How does a small helical protein grip a patch of strands and loops where greasy side chains lie among charges and backbone polar groups? It has to cover the nonpolar surface while compensating any polar group that it takes away from water. That is the problem posed by a ubiquitin-like domain-containing protein from Tulasnella calospora MUT 4182, here paired with a 90-residue minibinder.

Target sequence: MSDFKLIVTDKLGRQVTVTANPSTTVDQLKELVADKTGLSGPEIILGKKNTYVIYSNGTATLSNYKIDERTPLFMRQ

Starting binder sequence: SVREMKKIAAGKISVLQEKAKKAENEEEVLEVVRDLIPVFKELFEVMPNDLHLEVVYDFLKDVLAGVPEAKINKENLLDALQQVKDYLAQ

The two are predicted to dock like this:
Amino acid sequence: MSDFKLIVTDKLGRQVTVTANPSTTVDQLKELVADKTGLSGPEIILGKKNTYVIYSNGTATLSNYKIDERTPLFMRQ
Amino acid sequence: SVREMKKIAAGKISVLQEKAKKAENEEEVLEVVRDLIPVFKELFEVMPNDLHLEVVYDFLKDVLAGVPEAKINKENLLDALQQVKDYLAQ
């Protein structure tokens, strides 16, 4: 199991890069993004960029959602 | 009430799901997307700051605007509609 970088884009086009791994949960990913942006982690919505897909199960892992370093992410808050 | 509006919207979405299942080409899929816009506008009257609905709504608007990255077909339209219905039922 190895770390990879994820790029998360907000509605204004601002980008944040976080380091995660396949066992990282969605809730943990929200906290990684929150730490870098000053936002409130629980209020962050994460999804697959340019789609309708929302990663709504906070205890699911990135591997459960098949998220890897090639998956472009969006956030809303 | 918000609960009653959610049920009404879910019913309209179910009708549009059936229309989407019958779609035979991209134009017919896009017709369903256009029909969904007023349903979302009705939902926003009672859920004006709902981020989950905004994600789906913004995607649908991008599809209609021809944004190249916002791709739609019958399969992902049906999936998106089911996701909204499941969300409204919570």

Every structure and every verdict on binding below comes from computation, with nothing measured in the laboratory. Each variant makes substitutions in the binder and is compared with the running best, initially the starting design. Substitutions carry forward only when the variant brings a predicted gain.

## Gln83Leu

Binder Gln83, on helix 4, hydrogen-bonds to the backbone of target Tyr52. What happens when leucine takes its place?

Predicted affinity decreases. Leu83 rests against the tyrosine, and binder Asn76 picks up a backbone hydrogen bond to it, but these apparently do not repay the loss of glutamine's bond.

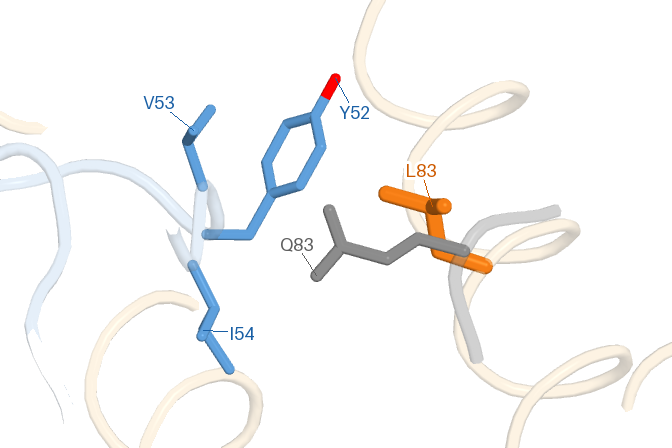
Gln83Leu beside target Tyr52, Val53 and Ile54, with the old side chain in gray, the new one in orange and target residues in blue. Here and below, any dashes link polar atoms that lie close in one sampled model; the text goes by what most predictions agree on, which may be fewer bonds.

## Phe59Glu

On helix 3, binder Phe59 lies against target Asn50, Thr51 and Tyr52. How does glutamate fare there?

The predicted loss is large, and the binder can no longer be placed reliably. A likely reason is that the ring covers this loop with a broad nonpolar face, which a carboxylate cannot supply.

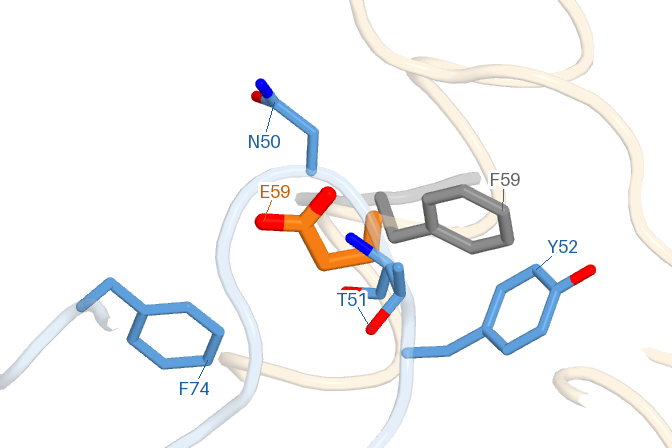
Phe59Glu with target Asn50, Thr51, Tyr52 and Phe74.

## Leu51Phe + Asp58Asn + Ala80Leu

Binder Leu51 touches target Ile45, Arg76 and Gln77; binder Asp58 forms salt bridges with target Lys11 and Arg76; and binder Ala80 meets target Tyr52. What follows from enlarging both nonpolar residues and neutralizing the acid?

Predicted affinity decreases sharply, leaving no dependable model of the complex. Crowding and lost charge pairing are both plausible, but their effects cannot be separated here.

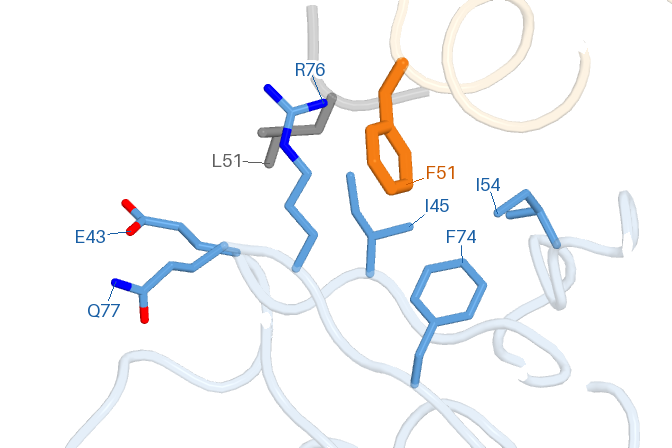
Leu51Phe amid target residues including Ile45, Arg76 and Gln77.

## Val55Trp

Binder Val55, on helix 3, contacts target Tyr52, Ile54 and Phe74. What does the much larger tryptophan do?

It brings a predicted gain and joins the running best. Trp55 keeps those partners, reaches target Ile45, Leu46, Gly47, Met75 and Arg76, and hydrogen-bonds to the backbone of target Thr51. The indole probably fills space over the strands that valine leaves open, while its NH satisfies a backbone carbonyl.

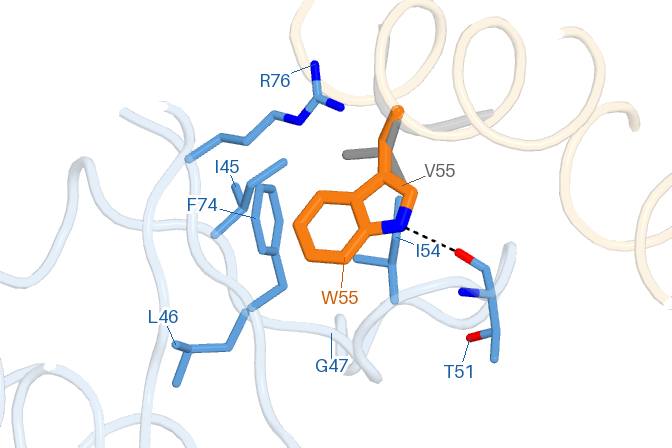
Val55Trp with target Ile45, Leu46, Gly47, Thr51, Ile54, Phe74 and Arg76.

## Phe59Ser

Binder Phe59 still covers target Asn50, Thr51 and Tyr52. With Trp55 installed, how does a small, uncharged serine compare?

The result is a large predicted loss, with no trustworthy placement of the binder. Since serine and glutamate both fare badly, the missing ring is a likelier cause than charge alone.

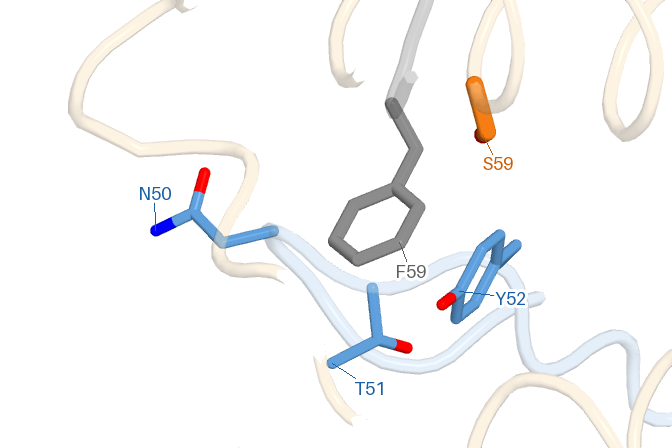
Phe59Ser beside target Asn50, Thr51 and Tyr52.

## Glu69Arg

Glu69, in a binder loop, leans on target Asn50. What comes of reversing its charge?

Predicted affinity decreases greatly, and the binding geometry becomes uncertain. Arginine may be unwelcome near a target segment that carries lysines, though the single original contact does not explain so large an effect.

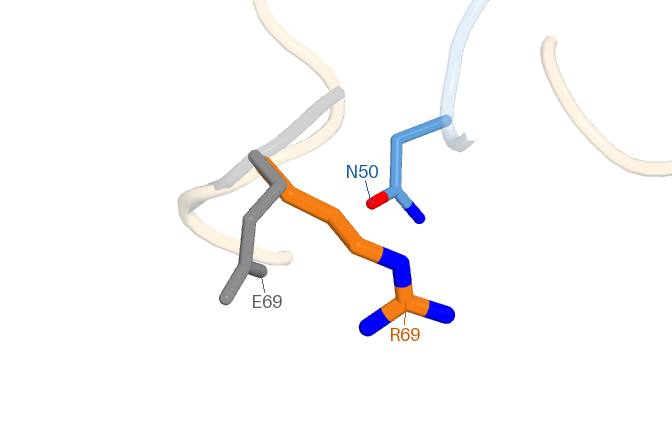
Glu69Arg near target Asn50, with the variant laid onto the earlier design's pose.

## Glu54Arg

Binder Glu54, on helix 3, only grazes target Arg76. Does the same reversal matter here?

It gives a predicted loss. Arg54 finds no lasting partner, and the binder shifts. Among other changes, binder Asp62 gains a salt bridge to target Lys11, while binder Asp58 loses its bridge to target Arg76. Repulsion between the two arginines may drive the rearrangement.

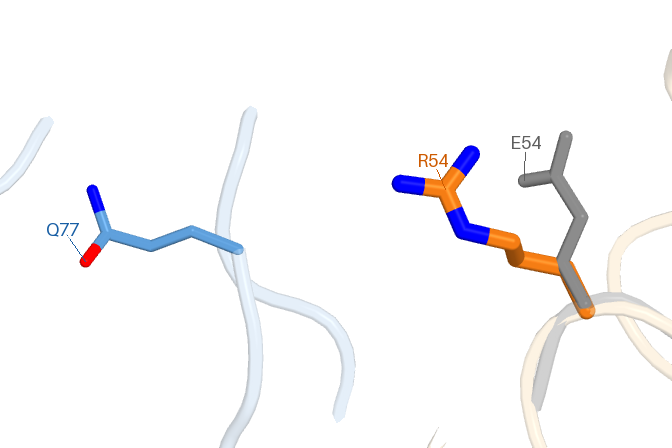
Glu54Arg near target Gln77, with the old binder laid onto the new pose.

## Asp58Arg

In the running best, binder Asp58 pairs with target Arg76. What if it becomes an arginine too?

A large predicted loss follows. Arg58 makes no stable contact, and binder Glu54 takes over the salt bridge. That replacement seems insufficient, suggesting that the target's arginine is better served by an acid at position 58.

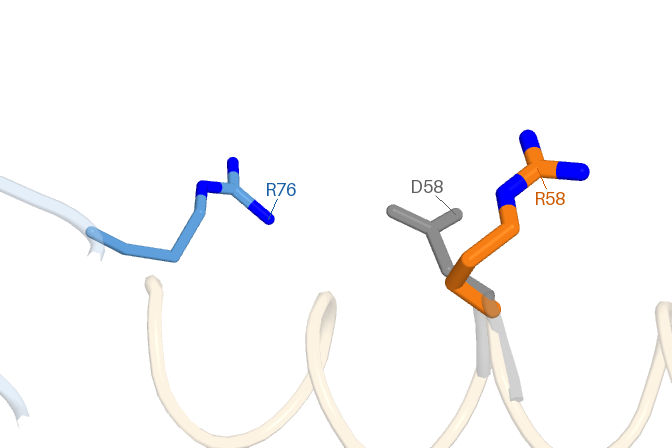
Asp58Arg beside target Arg76.

## Leu51Ile + Ala80Arg + Gln83Ile

Binder Leu51 touches target Ile45 and Gln77, while binder Ala80 sits against target Tyr52 and binder Gln83 bonds to that tyrosine's backbone. How do two isoleucines and an arginine fare?

Predicted affinity decreases steeply, and no reliable arrangement emerges. Removing glutamine's hydrogen bond and adding bulk beside the tyrosine could both contribute, but neither is isolated.

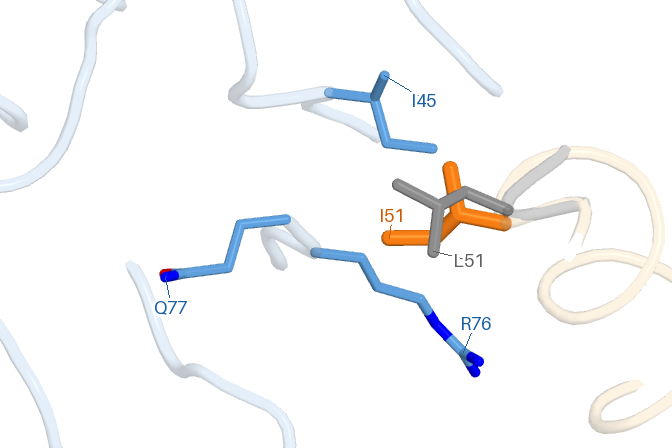
Leu51Ile with target Ile45, Arg76 and Gln77, the variant laid onto the earlier design's pose.

## His52Gln

Binder His52, on helix 3, rests on target Ile54. What changes with glutamine?

Predicted affinity increases, and the running best now includes Gln52. It keeps the isoleucine contact and adds a hydrogen bond to the backbone of target Tyr52. The flexible amide may fit this loop more easily than a rigid ring does.

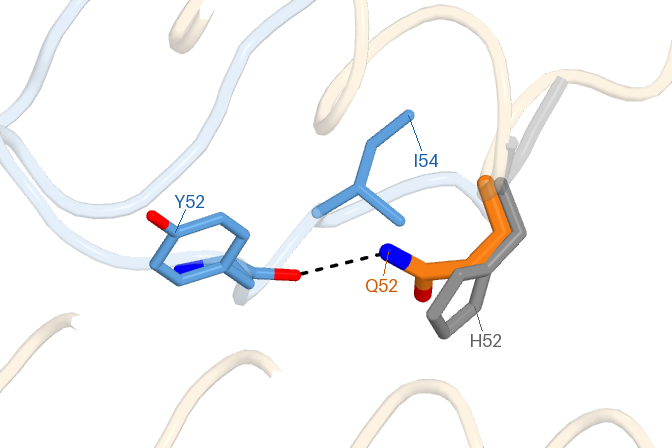
His52Gln with target Tyr52 and Ile54, the old binder laid onto the new pose.

## Asn76Ser

Binder Asn76, on helix 4, now hydrogen-bonds to the backbone of target Asn50. What is the effect of another polar residue, serine?

This variant shows a predicted loss. Ser76 has no consistent contact with the target, probably because its hydroxyl cannot reach across the gap.

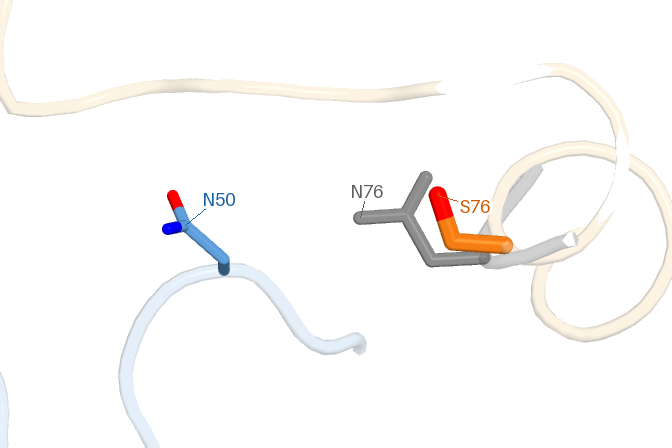
Asn76Ser near target Asn50.

## Trp55Phe + Val56Ile + Asn76Glu

Binder Trp55 spans the strands and bonds to the backbone of target Thr51 and Val53. Binder Val56 touches target Tyr52, and binder Asn76 bonds to target Asn50. What happens when all three change?

The predicted loss is large. Phe55 gives up the hydrogen bonds and the contacts with target Ile45 and Leu46. Ile56 meets target Ile54, and Glu76 lies against target Tyr52. The smaller ring, lacking an NH, is a reasonable suspect, though it is not tested alone.

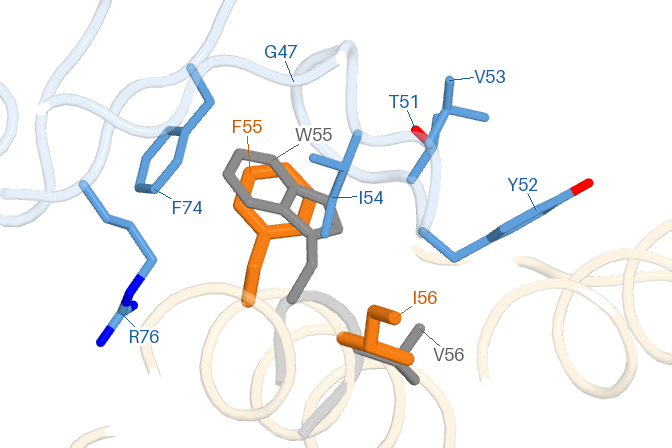
Trp55Phe + Val56Ile amid target residues including Gly47, Tyr52, Ile54 and Phe74.

## Val56Leu + Lys71Val + Ile72Asn

Binder Val56 contacts target Tyr52. In the binder's loop, Lys71 makes a backbone hydrogen bond to target Asn50, and Ile72 has no regular target partner. How does this trio of substitutions fare?

Predicted affinity decreases markedly. The contacts survive, and Val71 even adds packing against target Asn50, so they do not explain the result. Replacing the nonpolar Ile72 might disturb the binder's own structure.

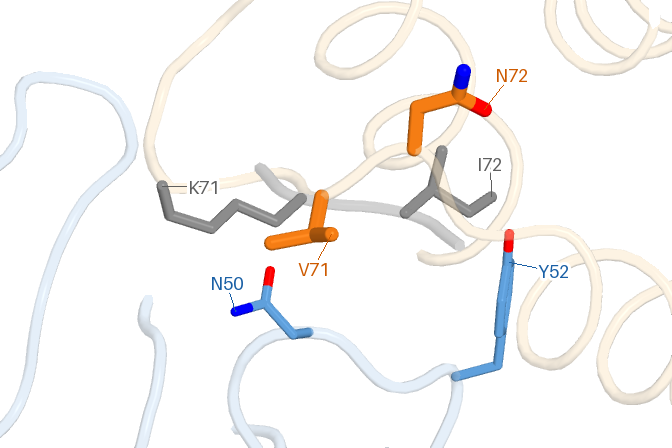
Lys71Val + Ile72Asn near target Asn50 and Tyr52.

## Ala80Ile

Binder Ala80 presents a methyl group to target Tyr52. What does a larger nonpolar side chain do on its own?

It produces a large predicted loss, although Ile80 still touches the tyrosine. Alanine probably lets helix 4 approach closely, a reading consistent with the variants containing leucine or arginine here.

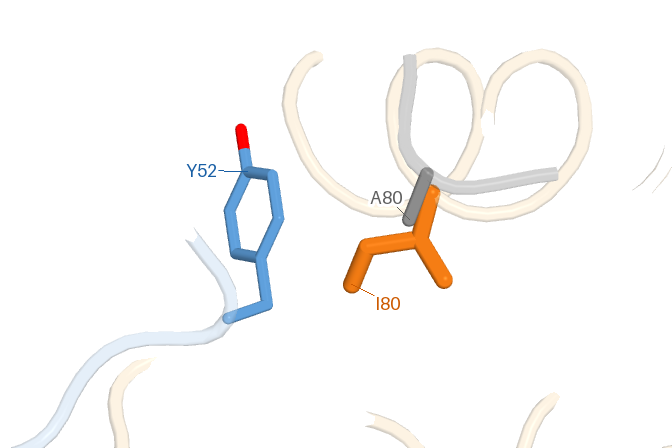
Ala80Ile beside target Tyr52, with the old binder laid onto the new pose.

## Asn49His + Ala65Asn + Asn76Glu

Binder Asn49, in a loop, and Ala65, on helix 3, make no sustained target contact, while binder Asn76 bonds to the backbone of target Asn50. What is the result of changing them together?

It is a predicted gain, and all three enter the running best. His49 and Asn65 remain without target partners, while Glu76 settles against target Tyr52. Its longer side chain may help enclose the ring, but Glu76 also appears in a variant with a large predicted loss, so credit stays with the combination.

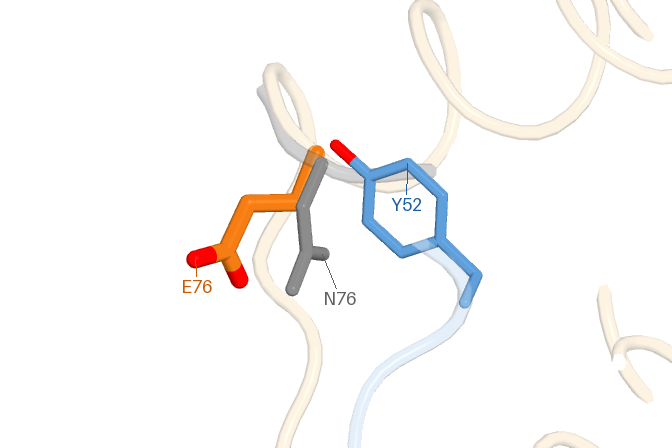
Asn76Glu beside target Tyr52, with the old binder laid onto the new pose.

## Phe44Leu

Binder Phe44, on helix 2, has no persistent contact with the target. Does leucine make a difference?

Predicted affinity decreases sharply, and the complex cannot be modelled with confidence. Interface contacts offer no explanation; the ring may brace the helices that do the binding.

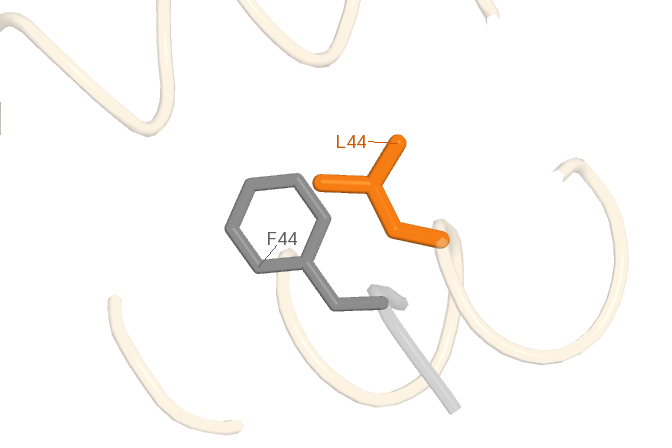
Phe44Leu, with no target residue close enough to be drawn.

## Asp86Glu

Binder Asp86, on helix 4, also lacks a regular target partner. What does one extra methylene do?

The predicted loss is large. Glu86 makes no lasting contact either, but binder Gln52 loses its packing against target Ile45, and binder Gln83 its bond to the backbone of target Ile54. The effect appears indirect, and its size is hard to explain.

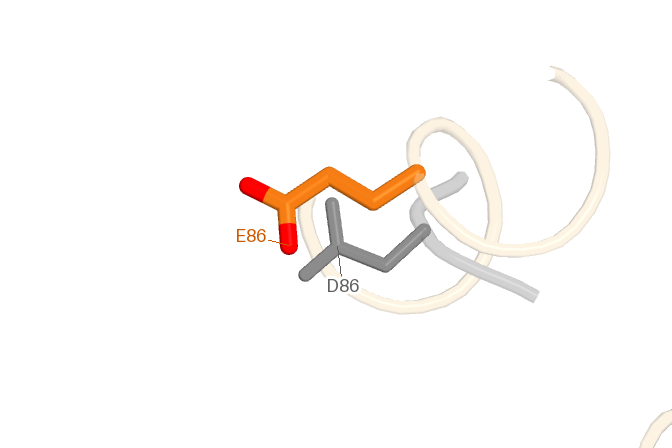
Asp86Glu, with no target residue near enough to show.

## Leu30Lys + Lys61Gln + Ala70Ser

Binder Leu30, on helix 2, and Lys61, on helix 3, do not steadily engage the target, and binder loop residue Ala70 just brushes target Asn50. How does the design respond to replacing all three?

Predicted affinity is about unchanged, so the running best stands. Ser70 still skims the asparagine and the other two remain unengaged, although binder Gln52 loses contact with target Ile45. These substitutions seem to be tolerated together.

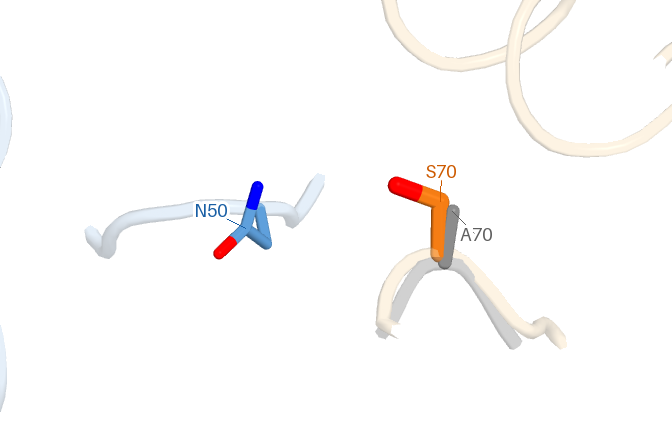
Ala70Ser near target Asn50.

## The resulting design

The overall best carries Asn49His + His52Gln + Val55Trp + Ala65Asn + Asn76Glu. It shows a large predicted gain over the start, and its interface is modelled with confidence.

Final binder sequence: SVREMKKIAAGKISVLQEKAKKAENEEEVLEVVRDLIPVFKELFEVMPHDLQLEWVYDFLKDVLNGVPEAKINKEELLDALQQVKDYLAQ

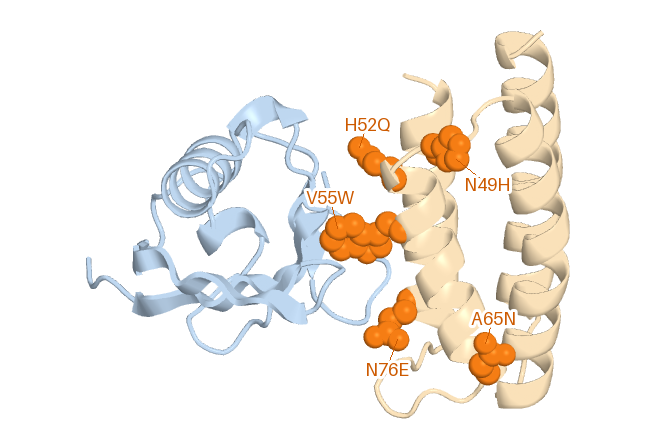
The whole final complex, with the target in pale blue, the binder in pale orange and side chains that differ from the start as orange spheres.

## What this target wants

On binder helix 3, the predictions favor two aromatic residues: Trp55, which covers the target's strands and bonds to its loop backbone, and Phe59, which lies over target Asn50 to Tyr52. They also favor an acid at binder position 58, opposite target Arg76. Binder Leu51 and Gln52 complete the packing around target Ile45 and Ile54, although the hydrogen bond first seen for Gln52 is absent from the final model.

On helix 4, the favored arrangement surrounds target Tyr52 with a small Ala80, hydrogen bonds from Asp79 and Gln83, and a side chain at position 76 long enough to reach the target.

The predictions disfavor arginine at binder positions 54, 58 and 69, bulk at 80, a nonpolar residue at 83, and trading the ring at 59 for a polar group. They also favor keeping binder Phe44 and Asp86, where even conservative substitutions bring large predicted losses despite the lack of steady contact with the target.